Designing a nanobody against a Paenibacillus ADP-ribosylglycohydrolase family protein

A methionine, flexible and nonpolar, projected from a largely helical site on the target, an ADP-ribosylglycohydrolase family protein from Paenibacillus alginolyticus. The binder facing it was a nanobody of 116 residues. All structures and outcomes were computed rather than measured, with effects on binding predicted from modelled interfaces.

Target sequence: MAWREASNSHVKNGIYGEMCVSAMMAAAAVTADIETIVIAGLTEIPEKSRLAEDIYRIIAWKKETISWEDAIDRIHQQYDEESPLHWCHTNANAMIVALGFLFEINP

Starting nanobody: EVQLVESGGGQVETGGSLRLSCQASGSRSPILLMAWFRQRPGKEREFVATILDYNGLTTYGSSVKGRFTISRDNAKSTVYLQMNSLKPEDTAVYYCYALEGYSNSWGQGTQVTVSS

In silico complex, binder last:
């Protein structure tokens, strides 16, 4: 068993993205409730992490009725601007999965 | 809405292998990811594996990691689930799933039976 302290979280950024996706998919197996699905993903990552902030921002975009296309563009712009500093493809994937669930019900 | 057709299910002995296929058709928007879920007898449906279209990254459920491999072909409209080292507890109906930009779809399922 390999749980680790929060002080090692920078080494595990890619792992948190993968855990977030796995948790969201696990919830999606048994519920269609979007908030439950996204919260399941958030439970697996540090509350004050950059990834958690990004997912909360996507939730805000849904509430502001930002279109799917605009939201994708914003994620891609953020990824392009941060890619050299945060080469965590799994974090970008977690954002895209959360976006997919949040926007799937109604465009 | 995308139509999903699973195939490749069947009966196999413990320790054996099977390969499931799922073909997606009729999509009106980009497919974000495709995934496999399963429902074991008397259990709730559970996540098995997913592959994201963006970069092909895969994620697995803990009970199958290391034994199952999800993949897709060049067309990105077909995904596969290679199931190795099968156990009786892998007996289930396996469902294909696709998440699109504005909808999601479930296949009708394919039965996998692993005999002792």
């Amino acid at each position: 068993m390999a749980w680790r302290e929060a002080s090692n979280s920078h080494v595990k950024n890619g792992i948190y993205g993968e855990m977030c996706v796995s948790a969201m998919m696990a919830a999606a197996a048994v519920t269609a409730d979007i908030e439950t699905i996204v919260i399941a993903g958030l439970t697996e990552i540090p509350e004050k992490s950059r990834l958690a902030e990004d997912i909360y921002r996507i939730i805000a975009w849904k509430k502001e009725t930002i279109s799917w296309e605009d939201a994708i563009d914003r994620i891609h712009q953020q990824y392009d601007e941060e890619s050299p500093l945060h080469w965590c493809h799994t974090n970008a994937n977690a954002m895209i999965v959360a976006l997919g669930f949040l926007f799937e019900i109604n465009p | 809405e995308v139509q999903l057709v699973e195939s490749g299910g069947g009966q196999v002995e413990t320790g054996g292998s099977l390969r499931l296929s799922c073909q997606a058709s009729g999509s009106r928007s980009p497919i974000l990811l495709m995934a496999w879920f399963r429902q074991r007898p008397g259990k709730e449906r559970e996540f098995v594996a997913t592959i994201l279209d963006y970069n092909g990254l895969t994620t697995y459920g803990s009970s199958v990691k290391g034994r199952f491999t999800i993949s897709r072909d060049n067309a990105k409209s077909t995904v596969y689930l290679q199931m190795n080292s099968l156990k009786p507890e892998d007996t289930a109906v396996y469902y294909c799933y696709a998440l699109e930009g504005y909808s999601n779809s479930w296949g009708q399922g394919t039965q996998v039976t692993v005999s002792s």

Numbering is sequential along each chain and follows no antibody scheme. At the start, binder residues Leu33, Phe37, Phe47, Thr50 and Tyr97 surrounded that methionine, target Met25. The nanobody's framework and all three of its variable loops, CDR1, CDR2 and CDR3, touched the target. Each step mutated the baseline, meaning the best design so far, and only predicted improvements were kept.

1. Set against the baseline, the binder mutation Leu57 to Phe was predicted to outperform it. This CDR2 leucine had rested against target Thr90 and Asn93. Phenylalanine kept the contact with Asn93 and traded Thr90 for target Glu18 and Val21, while binder Thr59 gained hydrogen bonds to target Glu18 and Ser22. The broader ring probably spanned the two helical stretches better. Phe57 was carried forward.

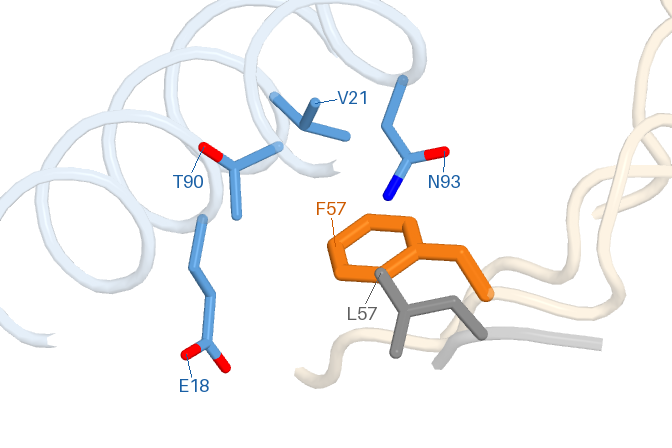
Binder Leu57 to Phe, with the old side chain gray, the new one orange, and target Glu18, Val21, Thr90 and Asn93 blue. These views use one predicted model apiece and draw its polar contacts as dashes; the text counts only contacts that most of the models share.

2. For Thr59 to Ser together with Asn104 to Ser in the binder, the computed verdict was improved binding. In CDR2, Ser59 kept the hydrogen bond to target Ser22 but gave up target Glu18. In CDR3, Asn104 had packed against target Glu104 and hydrogen-bonded to it; serine exchanged the packing for an additional bond involving the backbone. Binder Phe47 also gained contact with target Ser22, and binder Tyr102 with target Phe103. The smaller side chains may have let the surfaces settle closer, although neither mutation could be credited alone. Both joined the baseline.

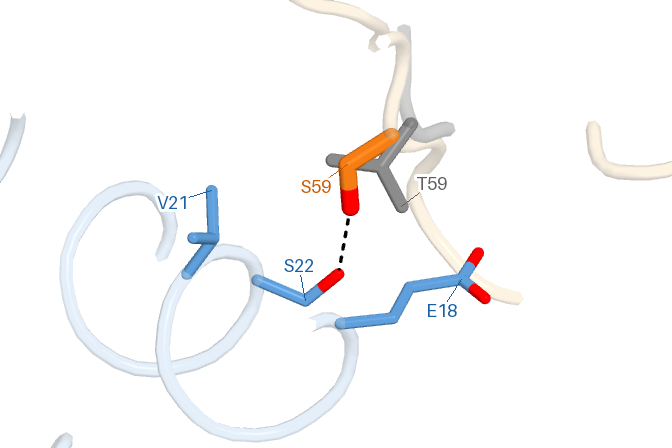
Binder Thr59 to Ser, with target Glu18, Val21 and Ser22.

3. Swapped into the baseline, Leu32 to Ile impaired predicted binding. Both side chains lay against target Trp68 from this CDR1 position, so the contacts did not explain the loss. Isoleucine branches closer to the backbone and may have suited the loop less well. Leu32 stayed.

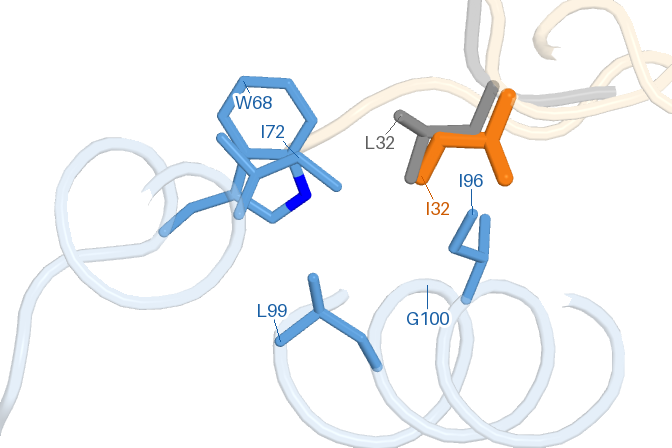
Binder Leu32 to Ile, with target Trp68, Ile72 and Ile96.

4. When Gly101 to Tyr and Tyr102 to Phe were put into the binder's CDR3, predicted affinity fell sharply. Glycine had only grazed target Trp68 and Phe103, whereas the new tyrosine packed against target Trp68, Ile72 and Leu99. Binder Phe102 still touched target Trp68 and reached Pro107, but lost Tyr102's hydrogen bonds to the backbones of target Trp68 and Ile105 and its packing against Phe103 and Ile105. Binder Leu32 also left target Trp68. The added packing apparently could not repay a disturbed loop, though the two mutations were not separated.

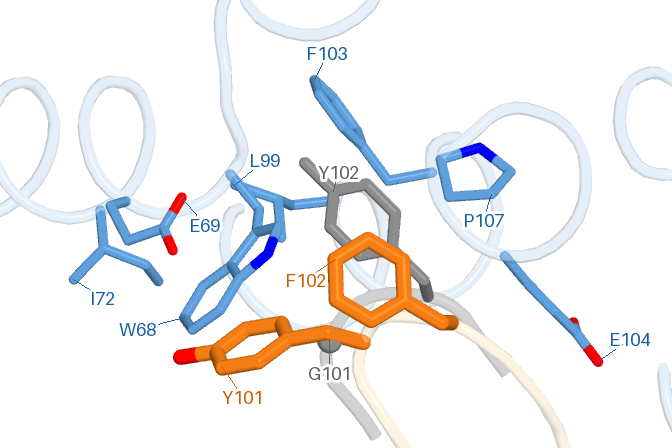
Binder Gly101 to Tyr and Tyr102 to Phe, with target Trp68, Ile72, Leu99, Phe103 and Pro107.

5. The binder carrying Tyr54 to Lys was predicted to underperform the baseline by a wide margin. This CDR2 tyrosine had lain against target His76, Ala92 and Ile96, and the mutant could not be placed on the target with confidence. A flexible, charged chain probably could not reproduce the ring's particular fit to this mostly nonpolar patch.

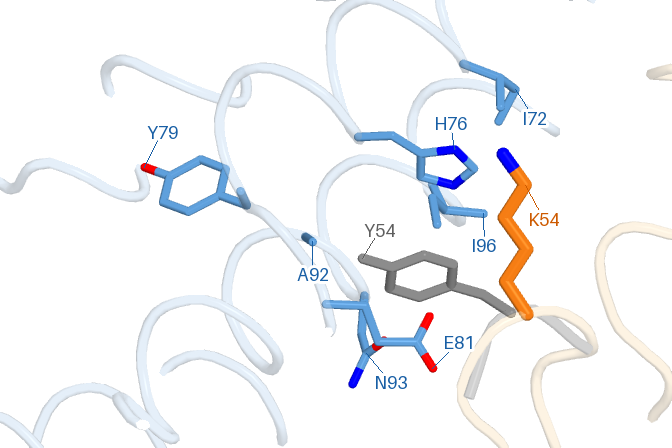
Binder Tyr54 to Lys, laid onto the earlier design's pose beside target His76, Ala92 and Ile96.

6. The computed verdict on Leu33 to Thr in the binder was much weaker binding. From CDR1, leucine had reached both Met25 and Val97 of the target, while threonine made no consistent contact. Being shorter and partly polar, it probably left a gap between two hydrophobic side chains that leucine had bridged.

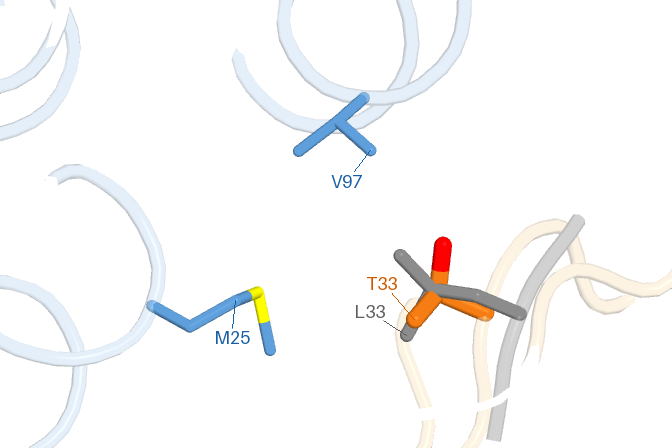
Binder Leu33 to Thr, with target Met25 and Val97.

7. Introduced together into the baseline, Leu32 to Asp and Tyr54 to Glu severely impaired predicted binding. The leucine had touched target Trp68, and the tyrosine target His76, Ala92 and Ile96; the double mutant had no reliable pose. Carboxylates are costly to remove from water, and these largely nonpolar partners presumably offered little in return. Each mutation's share of the loss was unknown.

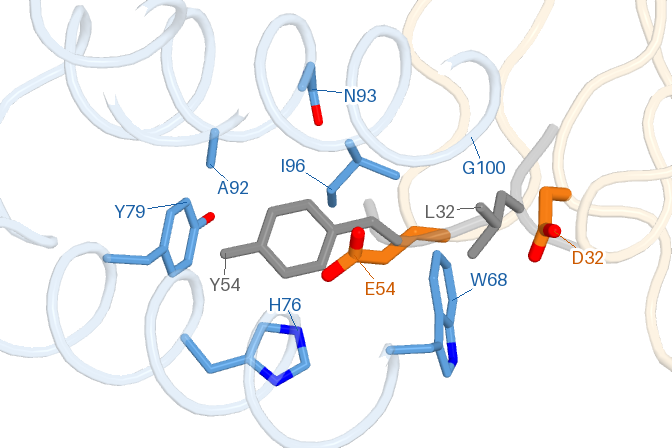
Binder Leu32 to Asp and Tyr54 to Glu, with target Trp68, His76, Ala92 and Ile96.

8. With Thr50 to Tyr in the binder, expected affinity dropped steeply. The small CDR2 threonine had sat against target Met25, and the mutant's placement was uncertain. Several binder side chains already crowded around that methionine, so there was probably no room for another ring.

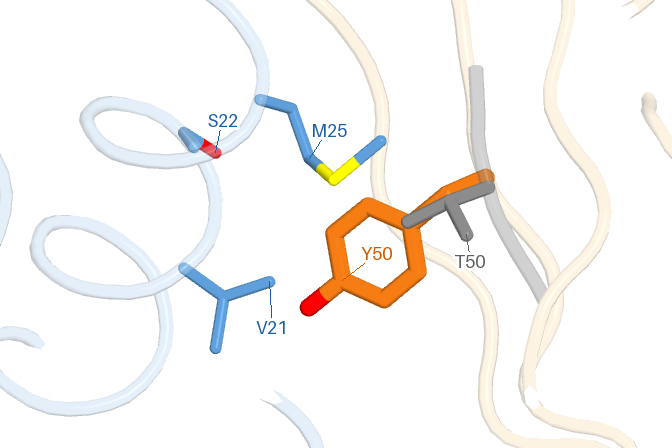
Binder Thr50 to Tyr, with target Val21, Ser22 and Met25.

9. Compared with the baseline, the Tyr54 to Asn mutant was predicted to bind far less well. No dependable arrangement replaced the tyrosine's packing against target His76, Ala92 and Ile96. Asparagine is neutral, which suggested that charge alone did not account for the earlier losses here, and that the ring's shape and surface mattered.

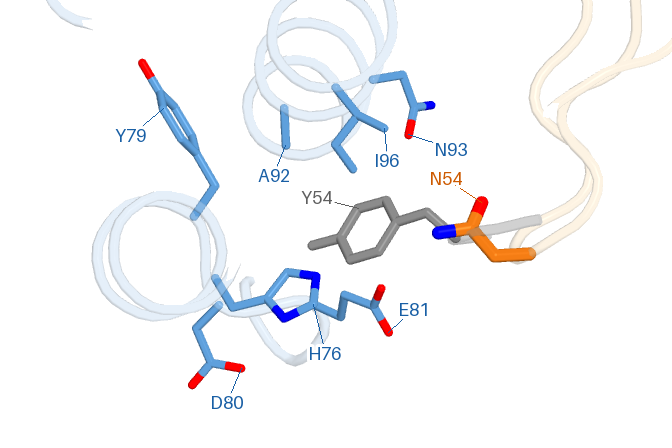
Binder Tyr54 to Asn, with target His76, Tyr79, Ala92 and Ile96.

10. For Phe57 to Asn in the binder, the verdict was greatly worsened binding in the model. The ring had covered target Glu18, Val21 and Asn93, and without it no convincing complex emerged. An amide could in principle bond to the polar members of that group, but it probably lacked the nonpolar bulk that phenylalanine, and leucine before it, had supplied.

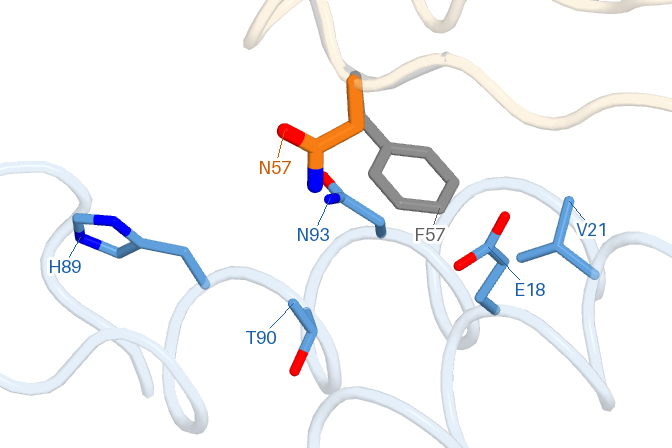
Binder Phe57 to Asn, laid onto the earlier design's pose beside target Glu18, Val21 and Asn93.

11. Swapped into the baseline, Tyr97 to Glu strongly impaired predicted binding. This tyrosine, at the start of CDR3, had touched target Met25, and the mutant's position could not be established. The likely difficulty was a negative charge beside a hydrophobic cluster, perhaps more than the loss of that one contact.

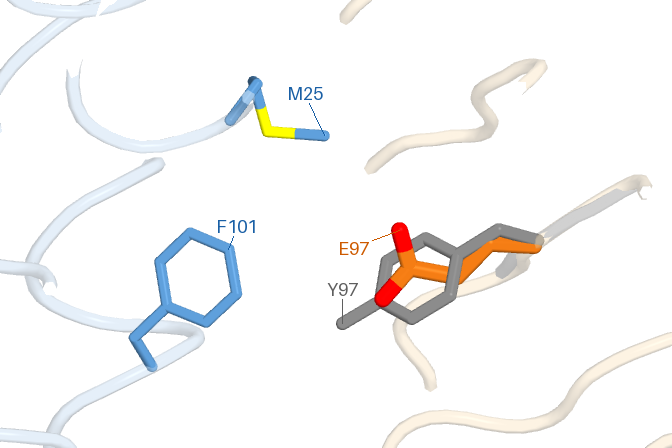
Binder Tyr97 to Glu, laid onto the earlier design's pose beside target Met25 and Phe101.

12. When Ser59 to Lys was put into the binder, predicted affinity fell a long way. Serine had hydrogen-bonded to target Ser22. Although target Glu18 offered an opposite charge nearby, the lysine mutant found no trustworthy pose. A position that had accommodated threonine and serine was probably too confined for so long a side chain.

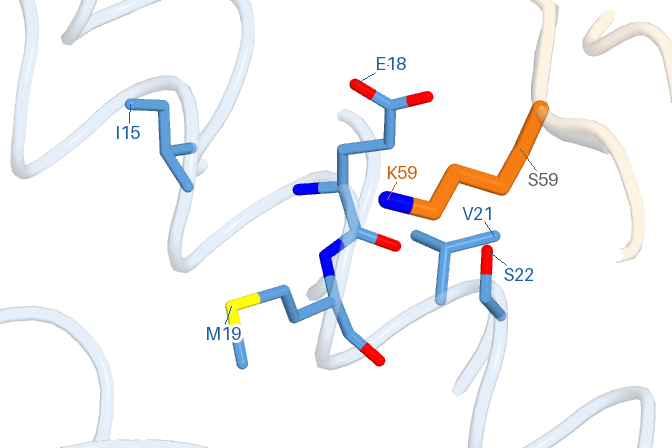
Binder Ser59 to Lys, laid onto the earlier design's pose beside target Glu18, Val21 and Ser22.

13. The binder with Leu52 to Lys stood far below the baseline in predicted binding. This CDR2 leucine had nestled against target Asn93 and Val97, whereas the mutant complex was too uncertain to interpret. In the old orientation, lysine would presumably have buried its charge against two uncharged residues.

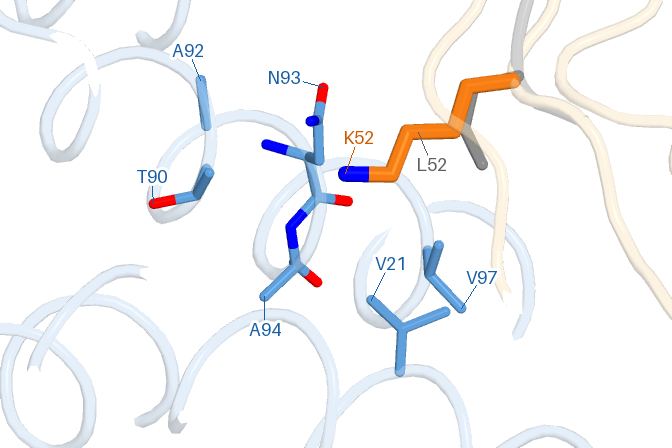
Binder Leu52 to Lys, laid onto the earlier design's pose beside target Val21, Asn93 and Val97.

14. The computed verdict on Thr50 to Arg in the binder was a large loss of binding. Threonine's contact with target Met25 gave way to an unresolved pose, as it had with tyrosine. The two replacements differ in chemistry but are both large, pointing to limited space, with arginine's charge a possible further burden.

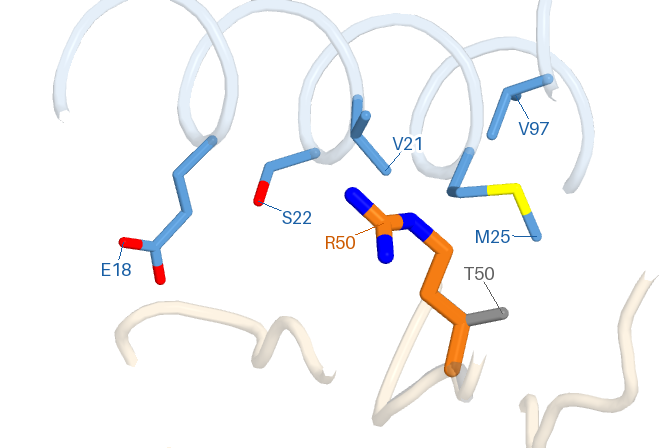
Binder Thr50 to Arg, laid onto the earlier design's pose beside target Val21, Met25 and Val97.

15. Placed in the baseline, Tyr54 to His greatly weakened predicted binding. Where tyrosine had met target His76, Ala92 and Ile96, histidine held no lasting contact. The nanobody shifted on the target, and binder Leu32 lost target Trp68. Aromatic character alone seemed insufficient, perhaps because histidine's ring is smaller and more polar.

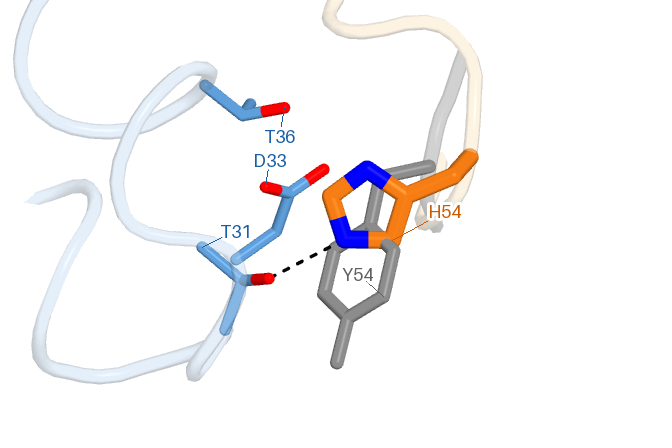
Binder Tyr54 to His, with the old binder laid onto the new pose near target Thr31, Asp33 and Thr36.

16. When Ser59 to Pro and Leu99 to His entered the binder together, modelled affinity fell sharply. Proline touched target Val21 in place of serine's hydrogen bond to target Ser22. In CDR3, leucine had lain against target Gly100 and Phe101; histidine kept only Phe101 and bonded to its backbone. The pose moved, separating binder Leu33 from target Met25 and binder Glu44 from target Val30, and breaking the bond from binder Tyr102 to the backbone of target Trp68. These scattered losses probably outweighed the new contacts, but either mutation could have caused them.

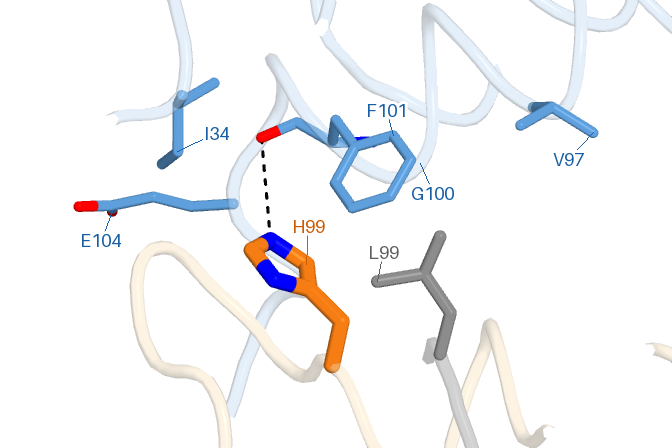
Binder Leu99 to His, with target Gly100, Phe101 and Glu104.

17. Set against the baseline, Phe57 to Arg was predicted to underperform it badly. Phenylalanine had packed against target Glu18, Val21 and Asn93, and the arginine mutant could not be positioned reliably, despite the prospect of pairing with that glutamate. Together with the asparagine result, this suggested that the patch rewarded nonpolar coverage more than polar or charged partners.

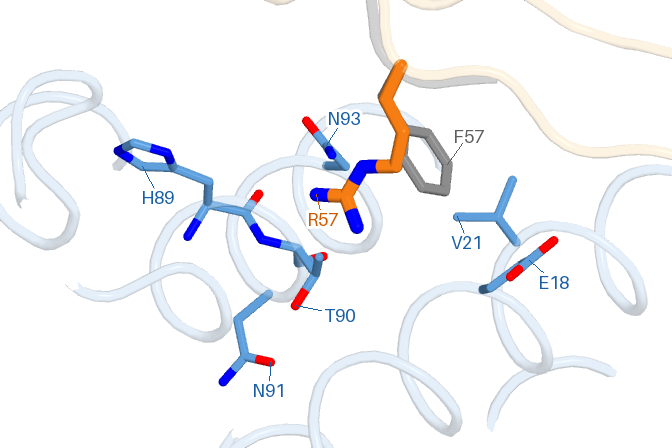
Binder Phe57 to Arg, laid onto the earlier design's pose beside target Glu18, Val21 and Asn93.

18. For Ser103 to Tyr in the binder, the computed verdict was improved binding. The CDR3 serine had only brushed target Glu104, and tyrosine made similarly faint contact with target Glu104 and Ile105. Meanwhile binder Phe47 lost its contact with target Ser22, and binder Tyr97 its contact with target Met25. These changes did not explain the gain, although the ring may have influenced the loop's shape. Tyr103 was carried forward.

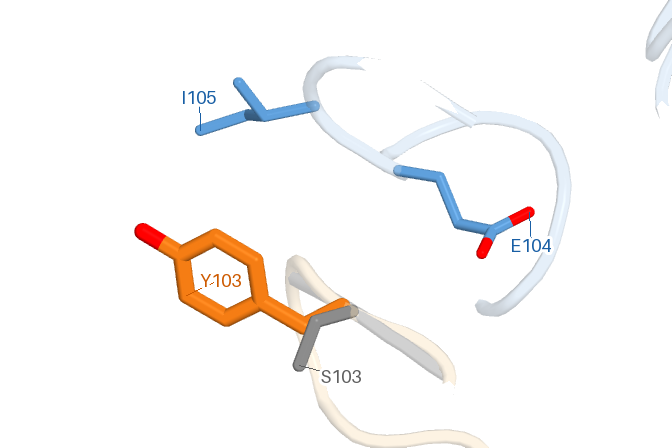
Binder Ser103 to Tyr, with target Glu104 and Ile105.

19. Swapped into this baseline, Tyr54 to Trp severely impaired predicted binding. Tyrosine by then rested against target His76, Tyr79 and Ile96, while the tryptophan mutant had no well-defined pose. The double ring was probably too large or differently shaped. Since every other replacement here had also lost ground, the patch appeared closely matched to tyrosine, which stayed.

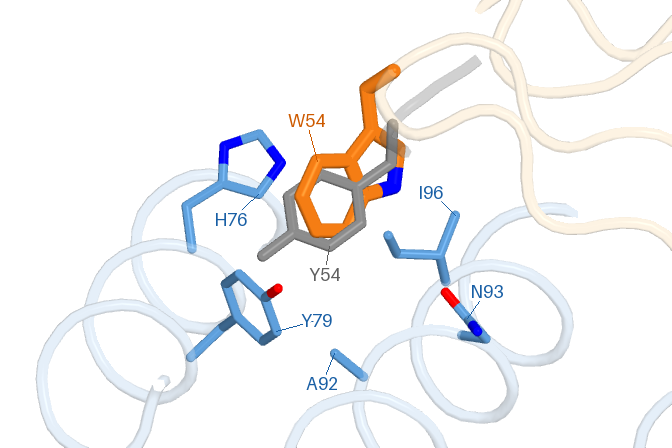
Binder Tyr54 to Trp, laid onto the earlier design's pose beside target His76, Tyr79 and Ile96.

The best design overall came from step 18 and combined Leu57 to Phe, Thr59 to Ser, Ser103 to Tyr and Asn104 to Ser. It was predicted to bind far better than the starting nanobody, and its interface was modelled with confidence.

Final nanobody: EVQLVESGGGQVETGGSLRLSCQASGSRSPILLMAWFRQRPGKEREFVATILDYNGFTSYGSSVKGRFTISRDNAKSTVYLQMNSLKPEDTAVYYCYALEGYYSSWGQGTQVTVSS

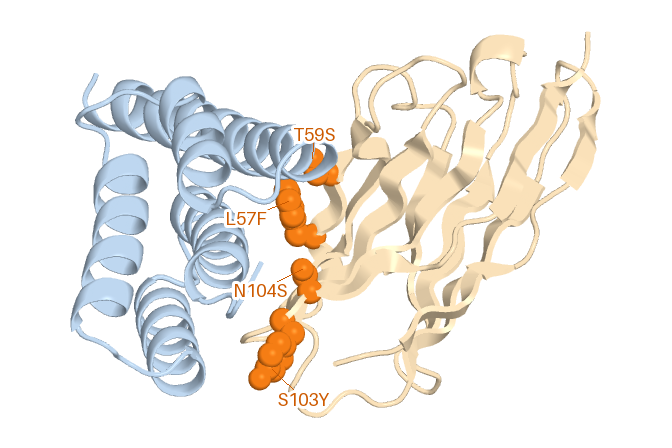
The whole final complex, with the target pale blue, the binder pale orange and the side chains that differ from the start as orange spheres.

The predictions favored a binder that covered the target's helices with closely fitted, mostly nonpolar side chains. Binder Leu33, Phe37, Phe47 and Thr50 enclosed target Met25, with position 33 apparently needing hydrophobic reach and position 50 a small side chain. Binder Leu52 covered target Asn93, Ile96 and Val97. Of the residues tried in the binder, leucine was preferred at 32 and 52, tyrosine at 54 and 97, and phenylalanine at 57.

Around this core, the favored design used short hydrogen-bonding side chains, with binder Ser59 facing target Ser22 and binder Ser104 facing target Glu104, a pair introduced only together. Binder Tyr102 held the backbones of target Trp68 and Ile105, and binder Tyr103 helped for no evident reason. Hydrogen bonds from binder Asn55 to target Asn93 and from binder Arg45 to the backbone of target Ala29, and a salt bridge from binder Lys65 to target Glu18, were present but untested.

The predictions argued against charges at binder positions 50, 52, 54, 57, 59 and 97, large side chains at 50 and 59, and small polar replacements at 33, 54 and 57. They also disfavored paired mutations that made new local contacts while dislodging established ones elsewhere.